Biochemist: The target is a GntR family transcriptional regulator from Thermotogota.

Target sequence: MLQPVEKHSGVPAYVQIIHMIKKEILMGNMTESSRLPPVRELAAIFEVNINTVLKALDKMSQEEIVQSEQGVGYFIRKTQDVNREAMPVLGEAIRKLKQYGIGLEMTKLLLDELWRTDP

Starting nanobody, numbered sequentially: QVQLVESGGGLVQAGGSLRLSCAASGRTSSIDLMGWFRQAPGKERDIVAAIFLKGNLKYYADSVKGRFTISRDNAKNTVYLQMNSLKPEDTAVYYCNAESFDDHSDDTDESWGQGTQVTVSS

This is the structural model for those sequences.
């Protein structure tokens, strides 16, 4: 869900915007060729200066996550880096961890350890 | 730390053209974004166009798409706004804007020019 950035979080506002949009893509709420809201509307949603939204879009365009269609707007680009099958895999793993009584904080610790050691 | 100087404003008949220039000086190597805002009498200052100096993205407000073109000359640290097919509603003070973004904090550094008047007569 797109929401206002957190002021004073230590994470730059334009980075928070990028993370929120990437999360929506991974969750399947935005897909290839989805149109983003207009830049002015995004600035209102995130409660930021319009330049901050433009910075986020520029970075995502450099990463080929979004693309500008002149006169139309900004669209989610078809990218091979988006793995929509990852969410079902994660969902099944979380379901099993919950069955074993493993909570969120322990899950985070285990993910950090396993991620660093996986070849 | 960044100074912005606009030029090119003036009086023009509807349908005419003007080219605005904004020259940046000072610590210009940190500038990410330059652009133009305008403020008409009784209205809030609003974005017109923007261009990234280290990227390819350009932005235009809907009201100027197809009529205005933003461009840059990085060697001169200058951006231009070519304004074609001008309408009386384009009458405003045009302000140059520059912004730098820090990758490691929420801090940004924003600079504004003094403004240049554009008046479009019918």
């Amino acid at each position: 869900m797109l929401q206002p950035v957190e002021k004073h979080s230590g994470v730059p506002a334009y980075v928070q915007i990028i993370h929120m949009i990437k999360k929506e893509i991974l969750m399947g709420n935005m897909t290839e060729s989805s149109r983003l809201p207009p830049v002015r509307e995004l600035a209102a949603i995130f409660e930021v200066n319009i330049n901050t939204v433009l910075k986020a879009l520029d970075k995502m365009s450099q990463e080929e996550i979004v693309q500008s269609e002149q006169g139309v707007g900004y669209f989610i680009r078809k990218t091979q880096d988006v793995n929509r099958e990852a969410m079902p895999v994660l969902g099944e793993a979380i379901r099993k961890l919950k069955q074993y009584g493993i909570g969120l904080e322990m899950t985070k610790l285990l993910l950090d350890e396993l991620w660093r050691t996986d070849p | 730390q960044v100074q912005l100087v606009e030029s090119g404003g003036g009086l023009v008949q509807a349908g005419g053209s003007l080219r605005l220039s904004c020259a940046a000086s000072g610590r210009t190597s940190s500038i990410d974004l330059m652009g133009w805002f305008r403020q008409a009498p009784g209205k809030e200052r609003d974005i017109v166009a923007a261009i990234f100096l280290k990227g390819n993205l350009k932005y235009y407000a809907d009201s100027v798409k197809g009529r205005f073109t933003i461009s840059r000359d990085n060697a001169k640290n200058t951006v231009y706004l070519q304004m074609n097919s001008l309408k009386p509603e384009d009458t405003a003070v045009y302000y140059c804007n520059a912004e730098s973004f820090d990758d490691h904090s929420d801090d940004t550094d924003e600079s504004w020019g003094q403004g240049t008047q554009v008046t479009v007569s019918s």

Structural biologist: All structures and outcomes here are computed predictions, with no binding measurements behind them.

Biochemist: The first step swaps binder residues F to L at position 52, E to K at 99, D to N at 102 and D to Y at 109. What happens?

Structural biologist: F52 rests against target L54, K55 and D58, E99 hydrogen-bonds to target N51, D102 grazes target P12 and Y14, and D109 has no lasting partner. Predicted binding is far weaker, with no reliable pose. Losing the ring or reversing charge at 99 could be responsible.

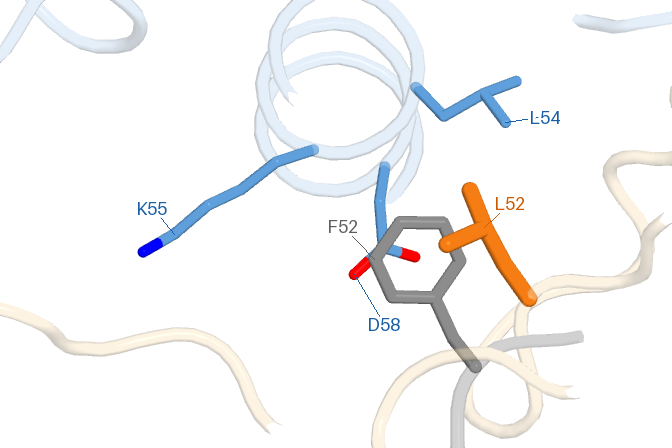
F52L near target L54, K55 and D58, with the old side chain gray, the new orange and the target blue. These views use one predicted model apiece and draw its polar contacts as dashes; the text follows the consensus of the predictions, so the two can differ.

Biochemist: What about E to W at 99 and H to L at 104?

Structural biologist: Besides E99's bond, this affects H104's light touch on target G10 and P12. Predicted affinity falls steeply, and the placement becomes uncertain. Tryptophan may be too bulky beside target N51.

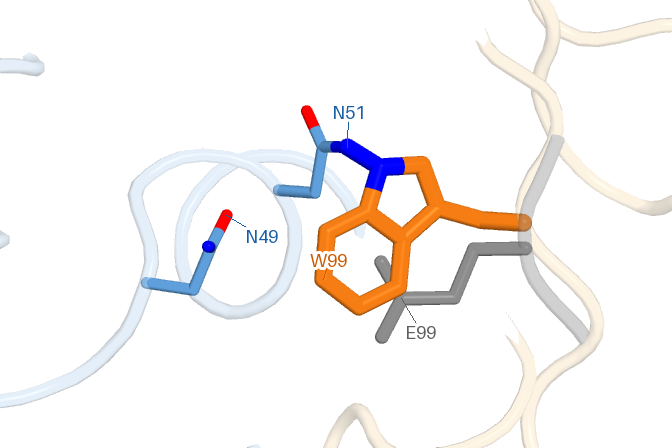
E99W near target N49 and N51.

Biochemist: And A to G at 50, with S to I at 105?

Structural biologist: A50 brushes target L54, and S105 brushes target G10 and P12. The pair is predicted to weaken binding greatly. No dependable pose emerges, which such marginal contacts don't explain.

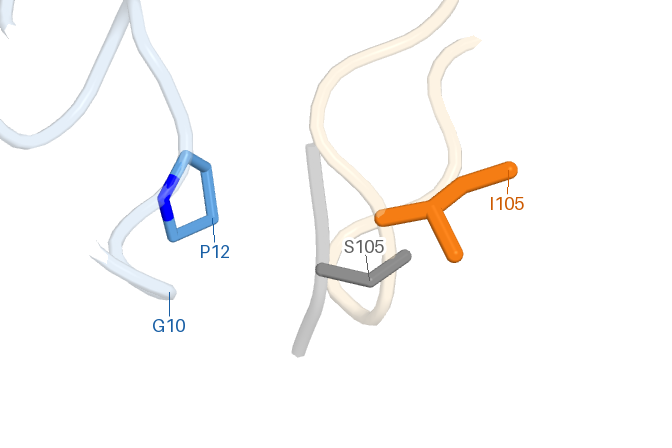
S105I near target G10 and P12.

Biochemist: Next, L to P at 57 and Y to R at 59?

Structural biologist: The binder's L57 lies against target L57, D58 and Y74, while Y59 covers target V39, I50 and L54. Predicted binding is much weaker, without a settled pose. Proline may distort CDR2, and arginine probably suits that hydrophobic patch poorly.

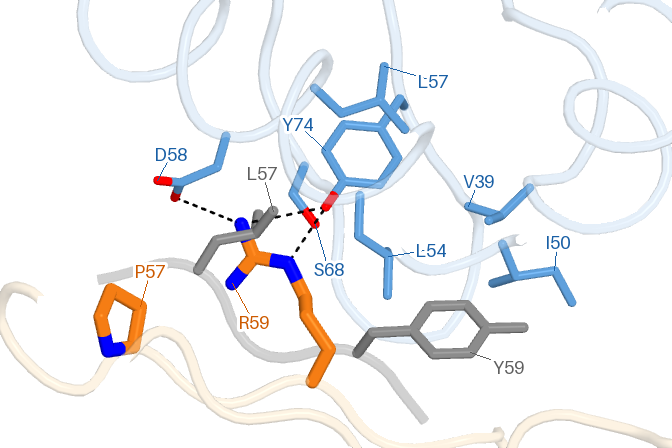
Y59R and L57P near target V39, I50, L54, L57 and Y74.

Biochemist: How about D to S at 32, A to T at 50, L to F at 57 and Y to W at 59?

Structural biologist: D32 forms a salt bridge with target K55; the others sit as described. Predicted affinity falls sharply, leaving no trustworthy pose. The larger side chains may crowd the interface.

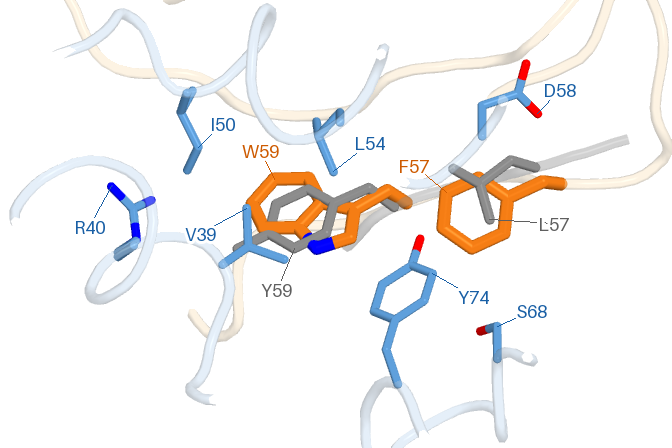
Y59W and L57F near target V39, I50, L54 and Y74.

Biochemist: What of L to R at 33 and E to Q at 99?

Structural biologist: Both meet target N51, L33 by packing and E99 by hydrogen bonding. Predicted binding is stronger, making this the current lead. R33 now hydrogen-bonds to N51, while Q99 has no stable contact.

The binder shifts, losing salt bridges to target K55 and R40 and F37's packing against target I50. In exchange, its K54 meets target Q62, and its G55 backbone bonds to target D58 and S61. That CDR2 anchoring may explain the gain, though neither swap is isolated.

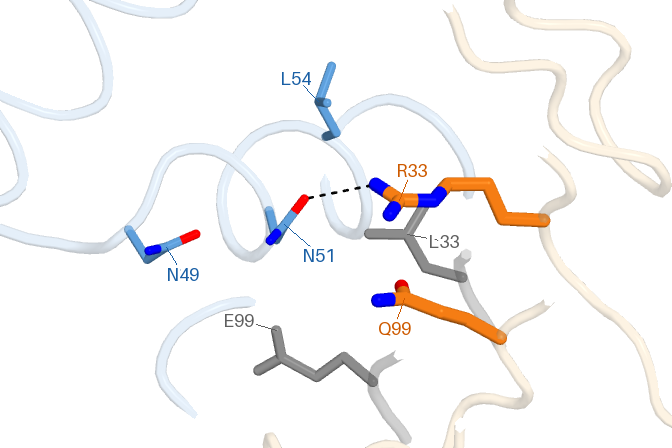
L33R and E99Q near target N49, N51 and L54.

Biochemist: From there, G to P at 55 and Y to F at 59?

Structural biologist: G55 makes those backbone bonds, and Y59 leans on target V39 and L54. Predicted binding is far weaker, with no convincing pose. Proline lacks an amide hydrogen and restricts the backbone, though tyrosine's lost hydroxyl could also matter.

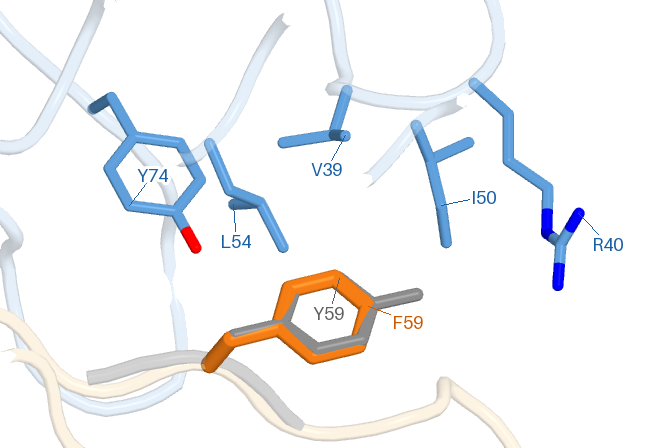
Y59F, overlaid on the earlier pose, near target V39, I50 and L54.

Biochemist: And L to I at 57, with K to T at 58?

Structural biologist: The binder's L57 still touches target L57, D58 and Y74, and K58's backbone bonds to that Y74. Predicted affinity rises, and this becomes the current lead. I57 additionally reaches target S61 and Q67, and T58 adds a backbone bond to target S68. The binder's N56, Y60 and Q99 engage target D58, Q70 and N51, respectively. Beta-branched residues may favor an extended backbone beside the target's strands.

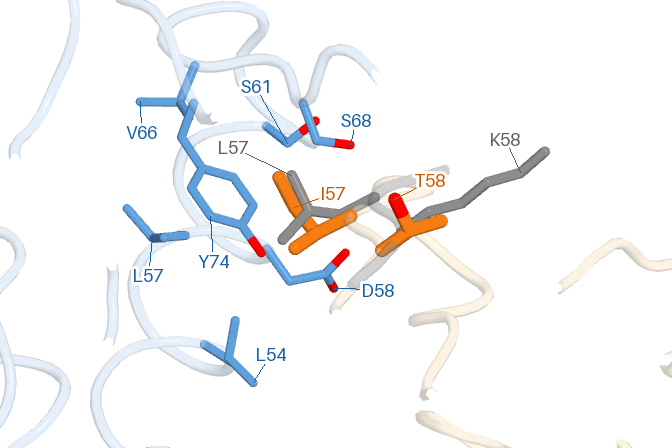
L57I and K58T near target L57, D58, S61, S68 and Y74.

Biochemist: What about R to P at 33, F to H at 52, T to K at 58 and D to N at 103?

Structural biologist: R33 bonds to target N51, F52 contacts target L54 and D58, and T58 holds target S68 and Y74. D103 makes a backbone bond with target Y14 and a salt bridge with target K59. Predicted affinity falls drastically, and no pose is reliable. Several anchors change together, obscuring the cause.

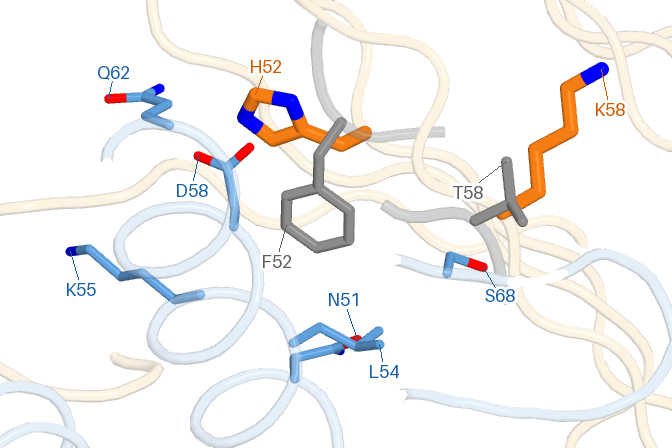
F52H and T58K near target L54, D58 and S68.

Biochemist: Then N to G at 56, I to L at 57, T to S at 108 and D to E at 109?

Structural biologist: N56 has a backbone bond to target D58, I57 packs as before, T108 skims target N51, and D109 is free. Predicted binding is about the same, so the current lead stays. Leucine trades target Q67 for S68, and the other three make no lasting contact. The G55 and Q99 bonds to target D58 and N51 disappear. Either aliphatic residue seems acceptable at 57.

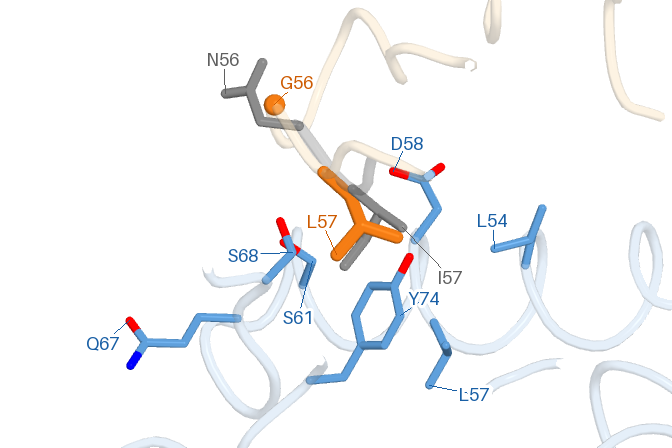
I57L and N56G near target L57, D58, S61, Q67 and S68.

Biochemist: How do F to Y at 52, G to H at 55, I to R at 57 and S to W at 105 fare?

Structural biologist: The first three form CDR2's contacts around target D58, and S105 has a backbone bond to target K55. These swaps are predicted to weaken binding severely, leaving the pose unresolved. Each adds bulk, so crowding is plausible.

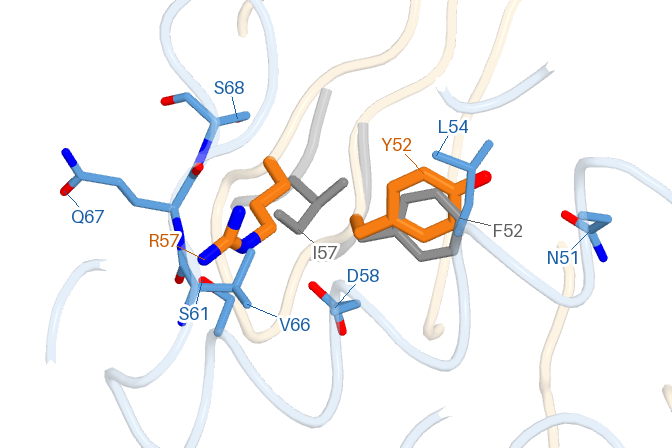
I57R and F52Y, overlaid on the earlier pose, near target L54, D58 and S61.

Biochemist: And G to S at 55, T to I at 58, D to S at 102 and H to F at 104?

Structural biologist: G55 and T58 supply CDR2 backbone bonds, D102 makes one to target K55, and H104 grazes target P12 and Y14. Predicted binding is much weaker. S102 and F104 preserve their contacts, but S55 bonds only to target D58, and I58 merely brushes target Q70 and Y74. The binder's N56, I57 and Y60 also lose contacts, suggesting that CDR2 loosens.

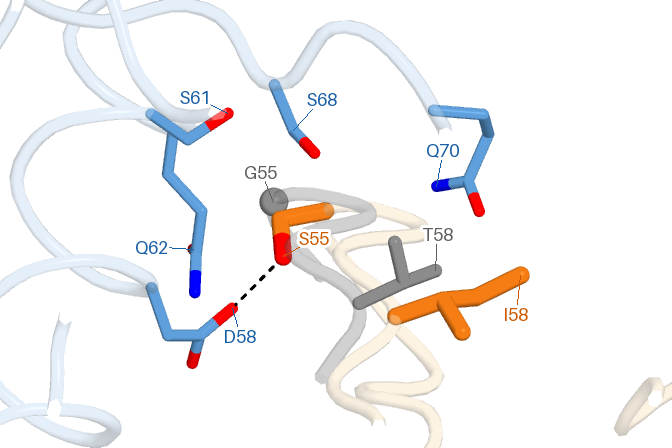
G55S and T58I near target D58, S61, S68 and Q70.

Biochemist: What about N to F at 56 and D to F at 102?

Structural biologist: They make backbone bonds with target D58 and K55, respectively. Predicted affinity is essentially unchanged, and the current lead stands. Both bonds survive, probably because they don't need particular side chains. H104 replaces D103 in bonding to target Y14, and Q99 releases target N51.

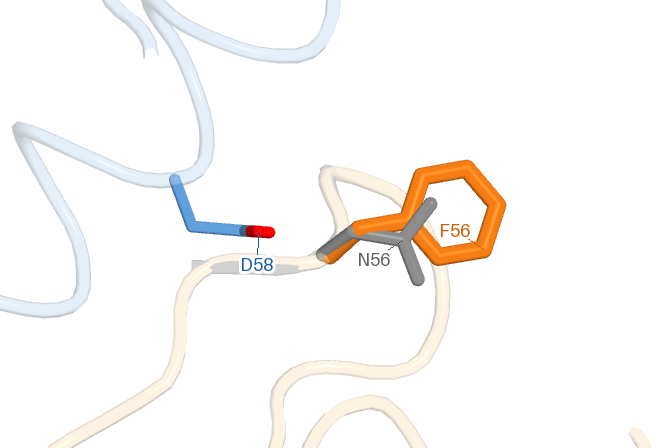
N56F near target D58.

Biochemist: Next, M to V at 34, N to G at 56, S to I at 100 and H to D at 104?

Structural biologist: M34 and S100 have no regular target partners, N56 bonds to target D58, and H104 skims target P12 and Y14. This step is predicted to strengthen binding and becomes the current lead. G56 keeps the backbone bond, I57 gains one to the same D58, and Q99 loses target N51. D104 only grazes target P12, while V34 and I100 stay uninvolved. Loop shape may improve, but the contacts single out no swap.

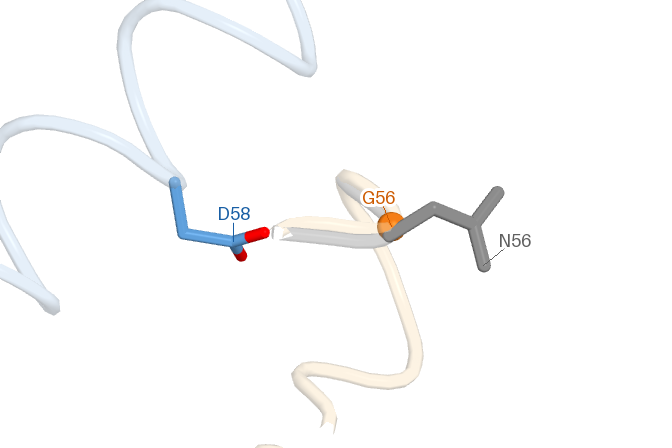
N56G near target D58.

Biochemist: And F to W at 52, with D to F at 102?

Structural biologist: F52 sits against target L54 and D58, and D102 keeps its backbone bond to target K55. Predicted affinity falls a long way, with no credible pose. F102 is tolerated in an earlier step, so tryptophan's poorer fit is the likelier cause.

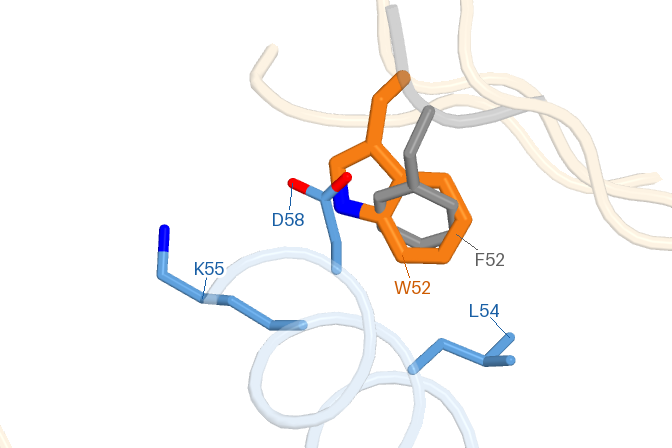
F52W near target L54, K55 and D58.

Biochemist: What about F to L at 52, with D to E at 109?

Structural biologist: F52 packs as before, and D109 remains unengaged. Predicted binding is far weaker, and the placement is unclear. E109 appears in an earlier neutral step, which points to leucine failing to replace the flat ring.

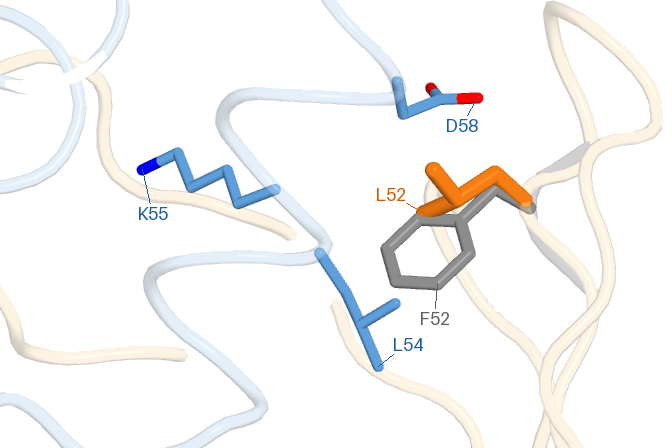
F52L, overlaid on the earlier pose, near target L54, K55 and D58.

Biochemist: Which design is best overall?

Structural biologist: The one carrying R33, V34, G56, I57, T58, Q99, I100 and D104. Its predicted binding is far stronger than the start's, with moderate confidence in the interface.

Final sequence: QVQLVESGGGLVQAGGSLRLSCAASGRTSSIDRVGWFRQAPGKERDIVAAIFLKGGITYYADSVKGRFTISRDNAKNTVYLQMNSLKPEDTAVYYCNAQIFDDDSDDTDESWGQGTQVTVSS

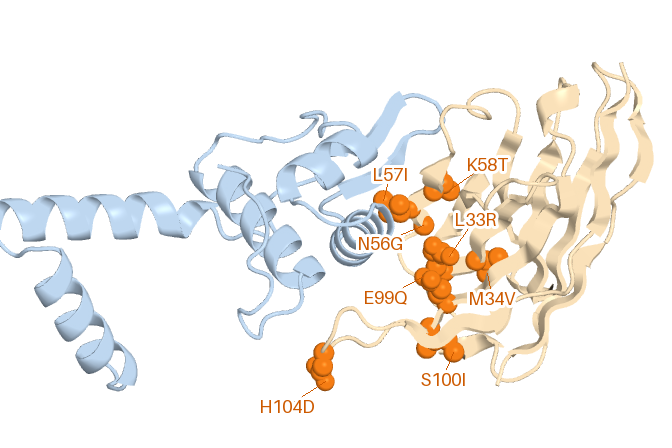
The whole final complex, with the target pale blue, the binder pale orange and changed side chains as orange spheres.

Biochemist: So what does this target want?

Structural biologist: The predictions favor CDR2 backbone bonds from binder positions 55 to 58 to target D58, S61, S68 and Y74, with glycine at 55, isoleucine or leucine at 57 and threonine at 58. They favor F52 and Y59 over target L54, R33 bonding to target N51, and a CDR3 that holds target Y14 and K55, with acidic D103 facing target K59. Positions 56 and 102 appear tolerant. They disfavor replacing F52 or Y59, proline in CDR2, and bulky residues at 55 or 57, although that evidence comes entirely from combined swaps.